The target is the Bacillus transposase protein from Streptococcus, possibly just one domain of it.

Target sequence: MGVTYSAAESKALIQAMTNNIQIANEITDRLSSGCDHLIASLDSGELQGAAYTAGKGLFTAIIIPSIKKLQAAIDAIQVELTTYSKGRCSDFQIRNPGS

Starting binder: NEEEEEELEEEEAKEIIELVKEGLATAQKQGPEAADKIIEETEKKMEKIAKTPQIKKFVKLIKPVFKNLVLAIVA

Co-folded model of the target and the binder:
Amino acid sequence: MGVTYSAAESKALIQAMTNNIQIANEITDRLSSGCDHLIASLDSGELQGAAYTAGKGLFTAIIIPSIKKLQAAIDAIQVELTTYSKGRCSDFQIRNPGS
Amino acid sequence: NEEEEEELEEEEAKEIIELVKEGLATAQKQGPEAADKIIEETEKKMEKIAKTPQIKKFVKLIKPVFKNLVLAIVA
Repeated sequence: MGVTYSAAESKALIQAMTNNIQIANEITDRLSSGCDHLIASLDSGELQGAAYTAGKGLFTAIIIPSIKKLQAAIDAIQVELTTYSKGRCSDFQIRNPGS
Repeated sequence: NEEEEEELEEEEAKEIIELVKEGLATAQKQGPEAADKIIEETEKKMEKIAKTPQIKKFVKLIKPVFKNLVLAIVA
């Protein structure tokens, strides 16, 4: 029954990694929405003077670099998930992929 | 006058950006259990600093961005 435990553990790990990716994507979506509101306020002239400068600075120096780091982390987790899933599938030998 | 308001706005903006930087750095060091506290304390301080109408608008816009940046760091 060792194969059964390995299959169950693999499913649990894959599900946990998938859940973490989903949470990270939700946070990314909420960041994007907040960024859209900030950009709209900068473009509409709603923010002026020091607030405008601070908004631009926050966006370019903090927000964009942070989103790039978050996206890179999500991409790395997705690569690990894909590699792990392919390794598990190759153990079972796929004879008839769905046409 | 207009020049005095601009100086006040500039000082308020600088303090708020510093708070954002400090909050994100603290979140990176302390991790997910501290996230809610960091968000609440930082947003409260932002509201105390923001006295001019322009900076109040700025704070309103950046609060959700800051919250999600903290959550992203601790995730």

All structures and binding changes described here are computed predictions, not measurements.

## Candidate 1: Glu10Asp

Does Glu10Asp, in the binder's first helix, weaken the interaction with the target?

Result: No, the predicted interaction is essentially unaffected. Glutamate only grazes the target's Ala50, as does the shorter aspartate. Keeping the charge at such a marginal contact probably changes little. The starting design remains the baseline, the best design so far.

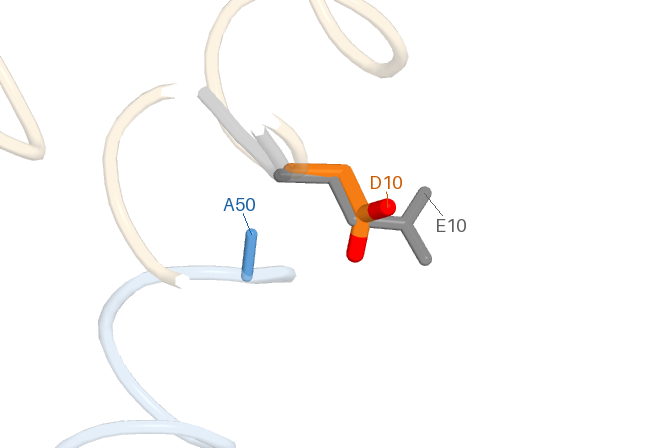
Glu10Asp beside the target's Ala50, with the old side chain in gray, the new one in orange and the target in blue. Each close-up shows one of several predicted models, with close polar atoms joined by dashes; a bond that most other predictions lack is treated as absent in the text.

## Candidate 2: Ala13Tyr

Does Ala13Tyr, also in the first helix, help or harm binding?

Result: It harms predicted binding. Alanine's methyl group rests against the target's Ala50, whereas the tyrosine variant has no reliable modelled arrangement on the target. A large ring may not fit where the helices come this close. The swap is dropped.

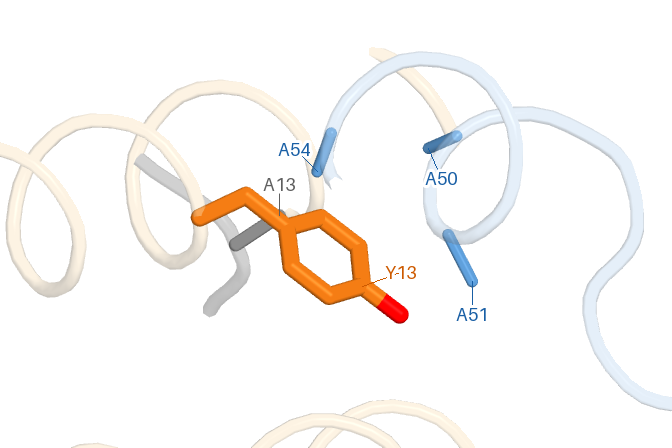
Ala13Tyr with the target's Ala50, Ala51 and Ala54.

## Candidate 3: Val65Lys

Does Val65Lys, in the binder's third helix, do anything to binding at all?

Result: Yes, it is predicted to weaken it. Valine lies against the target's Gly34 and Ile63. The lysine variant cannot be placed with confidence, plausibly because it brings a charge into a nonpolar patch. Valine stays.

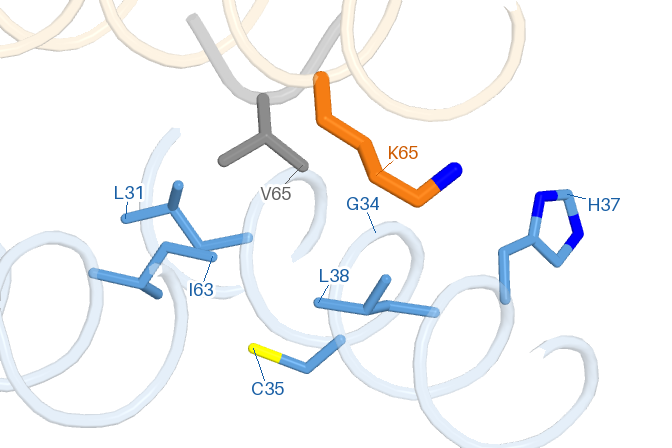
Val65Lys among the target's Leu31, Gly34, Leu38 and Ile63.

## Candidate 4: Phe58Gln

Does Phe58Gln, in the third helix, retain, exceed or fall short of the baseline's binding?

Result: It falls far short in the prediction. The binder's phenylalanine covers the target's Leu47, Ala54 and Gly55, and with glutamine the modelled complex becomes uncertain. This surface probably offers a polar amide little in exchange for the water it gives up. The baseline stands.

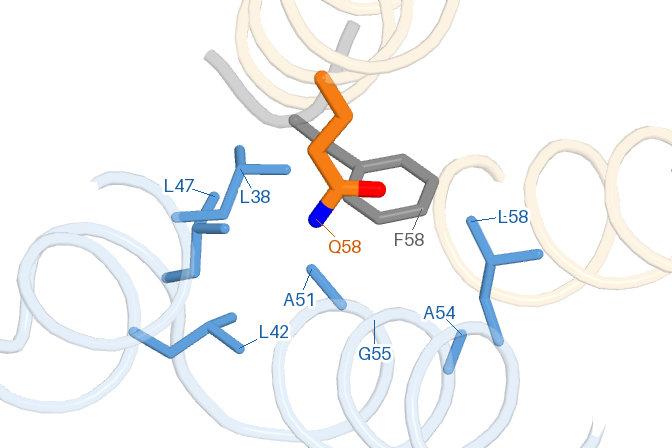
Phe58Gln near the target's Leu47, Ala54, Gly55 and Leu58.

## Candidate 5: Leu61Phe

Does Leu61Phe, one turn along the third helix, give better affinity than the baseline has?

Result: No, the predicted affinity is poorer. Leucine nestles against the target's His37, Leu38 and Leu47, while phenylalanine yields no dependable placement. Both are hydrophobic, so the rigid ring may fit less well without adding anything to compensate. Leucine is kept.

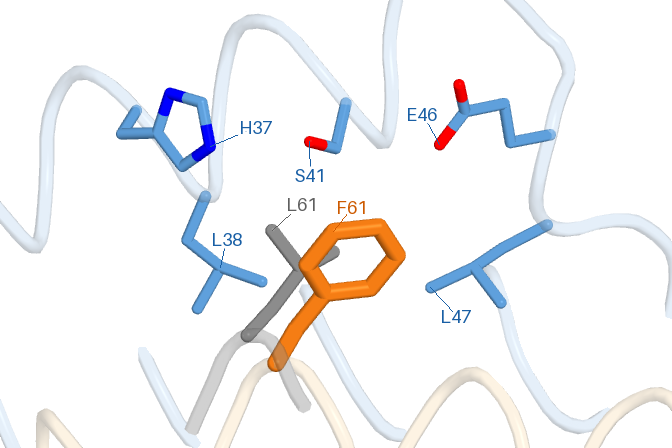
Leu61Phe beside the target's His37, Leu38 and Leu47.

## Candidate 6: Phe58Val

Does Phe58Val favour binding or disfavour it?

Result: It disfavours predicted binding. The ring's contacts with the target's Leu47, Ala54 and Gly55 give way to an uncertain complex. Valine is nonpolar but perhaps too short to fill this site. The swap is discarded.

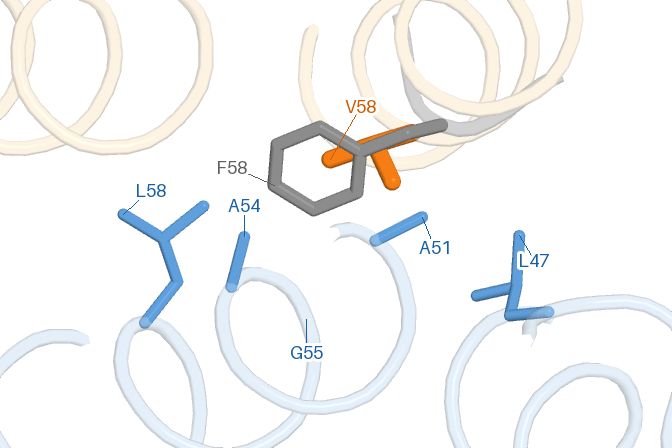
Phe58Val with the target's Leu47, Ala51, Ala54 and Gly55.

## Candidate 7: Ala72Leu

Does Ala72Leu, near the end of the third helix, weaken the interaction?

Result: No, the computed interaction is about the same. Alanine touches the target's Leu70, and leucine reaches Ala24 and Ile27 as well. Elsewhere, the binder's Glu10, Val20 and Val65 pick up the target's Ala50, Leu58 and Cys35, respectively. The contacts do not explain why this extra packing brings no gain. Alanine stays.

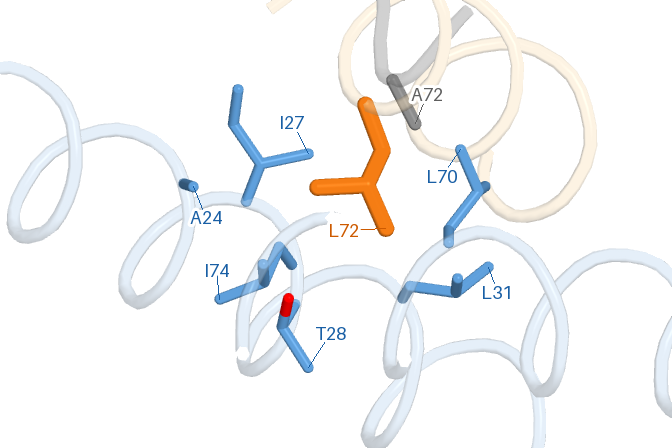
Ala72Leu near the target's Ala24, Ile27 and Leu70.

## Candidate 8: Asn68Ser

Does Asn68Ser, in the third helix, help or harm binding?

Result: Neither, really, according to the prediction. Asparagine leans on the target's Arg30 and Leu31, and the shorter serine keeps only Leu31. The Arg30 contact therefore seems dispensable. The baseline is unchanged.

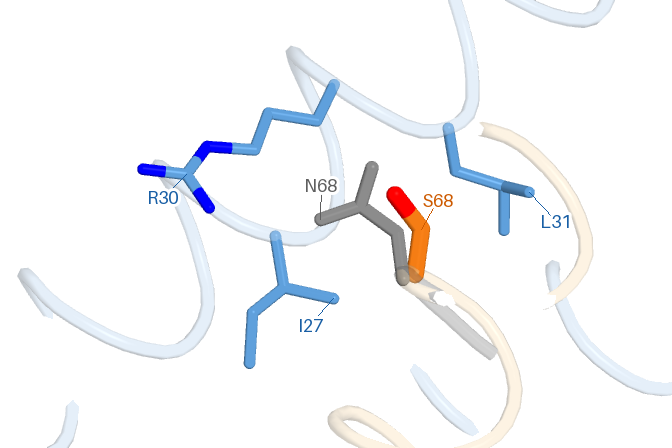
Asn68Ser beside the target's Ile27, Arg30 and Leu31.

## Candidate 9: Phe58Met

Does Phe58Met do anything to binding?

Result: Not really, it is predicted to be neutral. Methionine keeps the ring's contacts with the target's Leu47, Ala54 and Gly55 and adds Ala51. The binder's Val20 and Ile62 gain the target's Leu58 and Leu38, respectively, while the binder's Gln54 stops packing against Gln48. A flexible hydrophobic chain can apparently stand in for the ring, but the swap is not adopted.

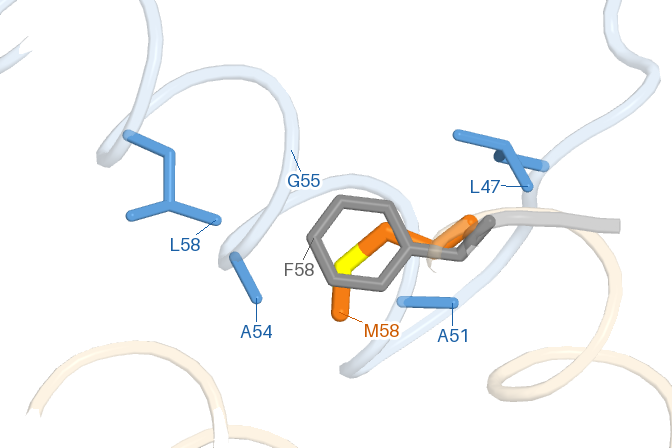
Phe58Met with the target's Leu47, Ala51, Ala54 and Gly55.

## Candidate 10: Ala13Gln

Does Ala13Gln retain, exceed or fall short of the baseline's binding?

Result: Its predicted binding falls short. Alanine's close fit against the target's Ala50 is replaced by an unreliable arrangement. Glutamine and tyrosine differ in chemistry but both outsize alanine, which suggests that space is the limit. Alanine is retained.

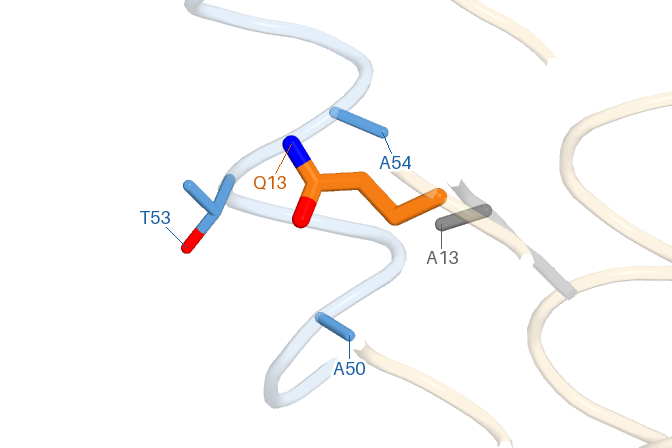
Ala13Gln near the target's Ala50, Thr53 and Ala54.

## Candidate 11: Val65Ala

Does Val65Ala give better affinity than the baseline has?

Result: No, poorer affinity is expected. Valine spans the target's Gly34 and Ile63, but the alanine variant settles into no trustworthy position. Glycine has no side chain, so the binder probably has to supply enough nonpolar bulk to fill the hollow above it. The swap is dropped.

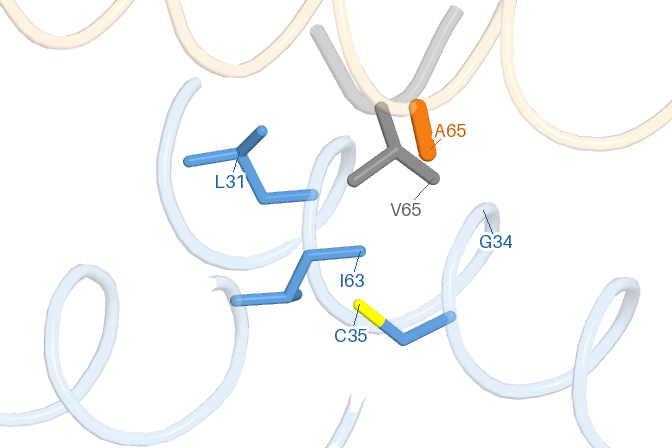
Val65Ala with the target's Leu31, Gly34, Cys35 and Ile63.

## Candidate 12: Asn68Gln

Does Asn68Gln favour binding or disfavour it?

Result: Neither, it seems, in the model. The longer amide touches the target's Arg30 and Leu31 just as asparagine does. Together with serine, this suggests a site that accepts polar side chains of different lengths. The baseline keeps asparagine.

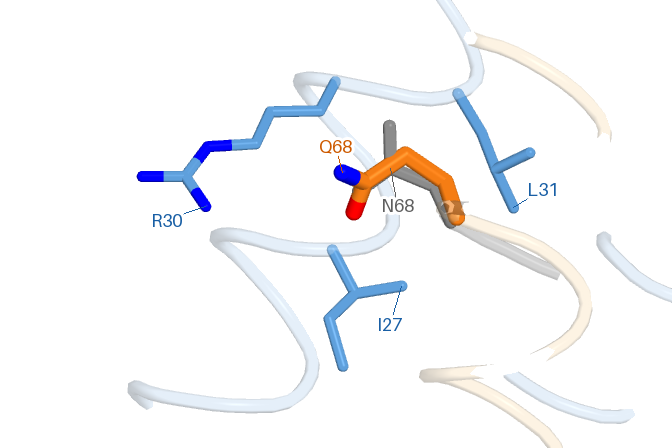
Asn68Gln beside the target's Ile27, Arg30 and Leu31.

## Candidate 13: Leu61Tyr

Does Leu61Tyr weaken the interaction?

Result: No, the modelled interaction holds about level. Tyrosine keeps leucine's contacts with the target's His37 and Leu38, trades Leu47 for Ser41 and Glu46, and hydrogen-bonds to Glu46. Phenylalanine lacks the hydroxyl, so that bond may be what offsets the cost of a ring here. Leucine stays.

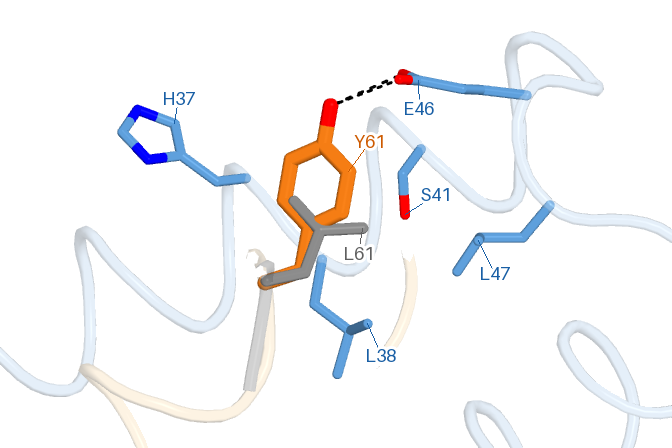
Leu61Tyr with the target's His37, Leu38, Ser41, Glu46 and Leu47.

## Candidate 14: Phe58Lys

Does Phe58Lys help or harm binding?

Result: It greatly harms predicted binding. The packing against the target's Leu47, Ala54 and Gly55 has no credible counterpart in this variant. Lysine is about as long as methionine, so the likely problem is its charged tip on a nonpolar surface. The swap is discarded.

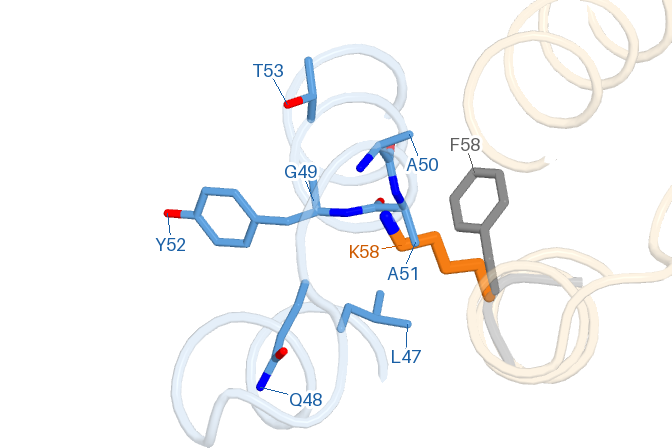
Phe58Lys laid onto the earlier design's pose, near the target's Leu47, Gln48, Ala50 and Ala51.

## Candidate 15: Val65Ile

Does Val65Ile do anything to binding?

Result: Yes, it is predicted to strengthen it greatly. Isoleucine keeps valine's contacts with the target's Gly34 and Ile63 and also reaches Leu38. Farther away, the binder's Glu10 settles against the target's Ala50. The extra carbon plausibly fills space that valine leaves open, while preserving its branched, uncharged character. This candidate becomes the baseline.

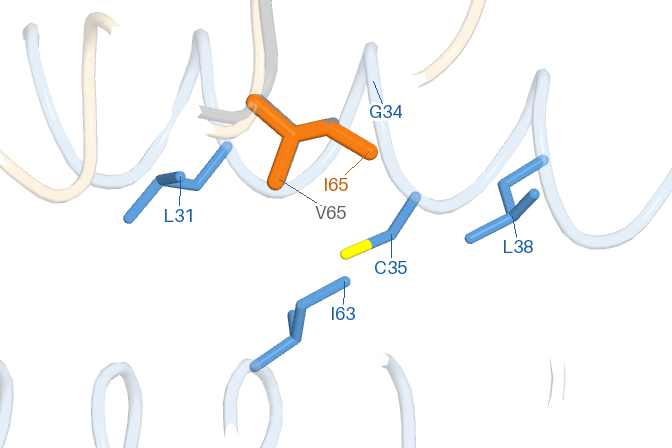
Val65Ile among the target's Gly34, Leu38 and Ile63.

## Candidate 16: Phe58Val with Ile65 present

Does Phe58Val retain, exceed or fall short of the new baseline's binding?

Result: It falls short again in the prediction, though this time the contacts can be read. Valine touches the target's Leu47 and Ala51 but gives up Ala54 and Gly55.

The binder's Ala13 loses its packing against the target's Ala50, and the binder's Gln54 no longer packs against Leu47 or Gln48. Meanwhile, the binder's Val20, Lys57 and Leu61 gain the target's Leu58, Leu47 and Ser41, respectively. The short side chain may let the interface shift at a net cost. The baseline keeps Phe58.

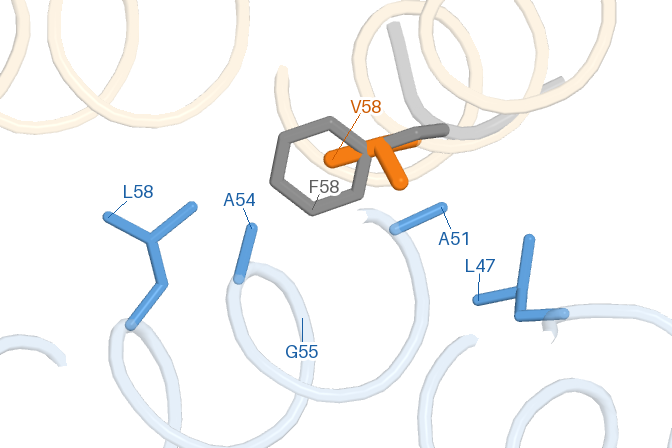
Phe58Val near the target's Leu47, Ala51, Ala54 and Gly55.

## Candidate 17: Ile73Glu

Does Ile73Glu, near the binder's C-terminus, give better affinity than the baseline has?

Result: Yes, the predicted affinity is better. Isoleucine has no lasting contact with the target, whereas glutamate forms a salt bridge with the target's Lys69. The binder's Leu69 also gains the target's Ile62 and Ile63. Pairing opposite charges probably helps secure this end of the helix. The swap joins Val65Ile in the baseline.

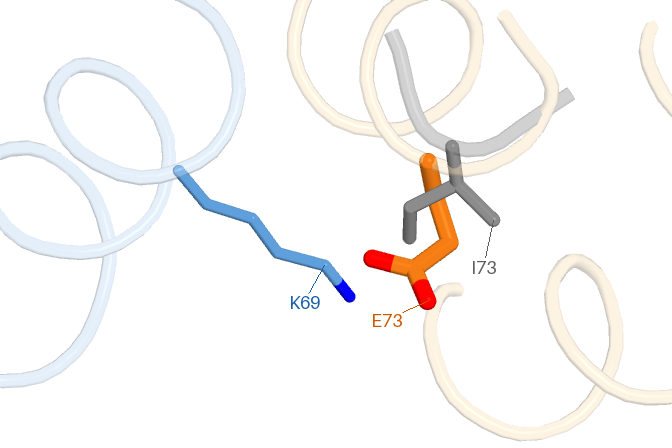
Ile73Glu beside the target's Lys69.

## Candidate 18: Phe58Leu

Does Phe58Leu favour binding or disfavour it?

Result: It favours predicted binding. Leucine keeps the target's Leu47 and exchanges Ala54 and Gly55 for Ala51. The binder's Val20 gains the target's Leu58 and Ile62, and the binder's Ala72 meets the target's Leu70, while the binder's Leu69 loses the target's Ile62.

Valine touches the same target residues from position 58 yet fares worse, so those contacts alone do not explain the gain. Leucine's greater reach may fill the site while sparing the neighbouring packing that valine disturbs. The swap is kept.

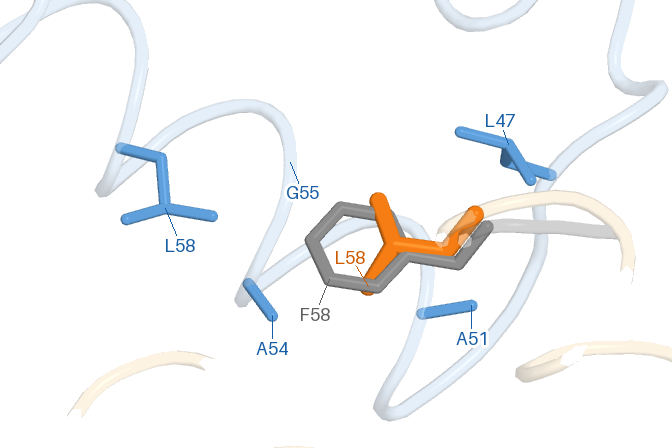
Phe58Leu with the target's Leu47, Ala51, Ala54 and Gly55.

## What does this target want from a binder?

The best design combines Val65Ile, Ile73Glu and Phe58Leu, and is predicted to bind far better than the start.

Final binder: NEEEEEELEEEEAKEIIELVKEGLATAQKQGPEAADKIIEETEKKMEKIAKTPQIKKLVKLIKPIFKNLVLAEVA

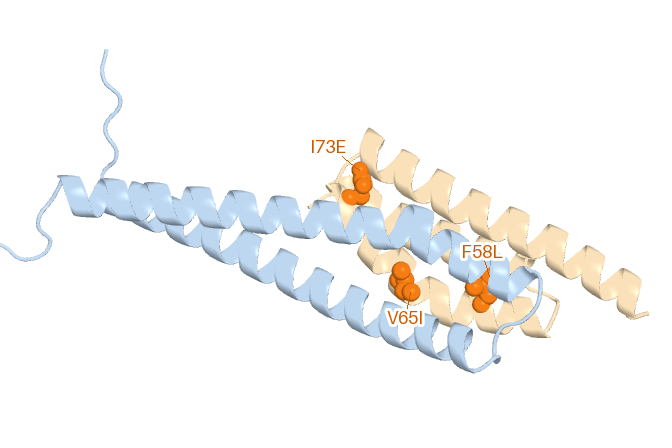
The whole final complex, with the target in pale blue, the binder in pale orange and the side chains that differ from the start as orange spheres.

The predictions favour a hydrophobic stripe of well-fitted side chains along the binder's third helix. Position 65 does best with isoleucine, facing the target's Gly34, Leu38 and Ile63, and poorly with alanine or lysine. Position 58 favours leucine against the target's Leu47 and Ala51, with phenylalanine and methionine workable. Valine costs predicted binding there, and glutamine or lysine costs much more. Position 61 suits leucine or a hydrogen-bonding tyrosine, but not phenylalanine.

On the first helix, the predictions favour keeping position 13 small, avoiding tyrosine and glutamine opposite the target's Ala50. The binder's Ile17, Val20 and Lys21 together cover the target's Ala54, Leu58 and Ile62, and the binder's Gln54 hydrogen-bonds to the backbone of the target's Glu46 and Gln48, although no swap tests these residues.

Toward the edges, the swaps at binder positions 10, 68 and 72 make little predicted difference, even when they add contacts. The favoured addition is glutamate at position 73, where it can pair with the target's Lys69.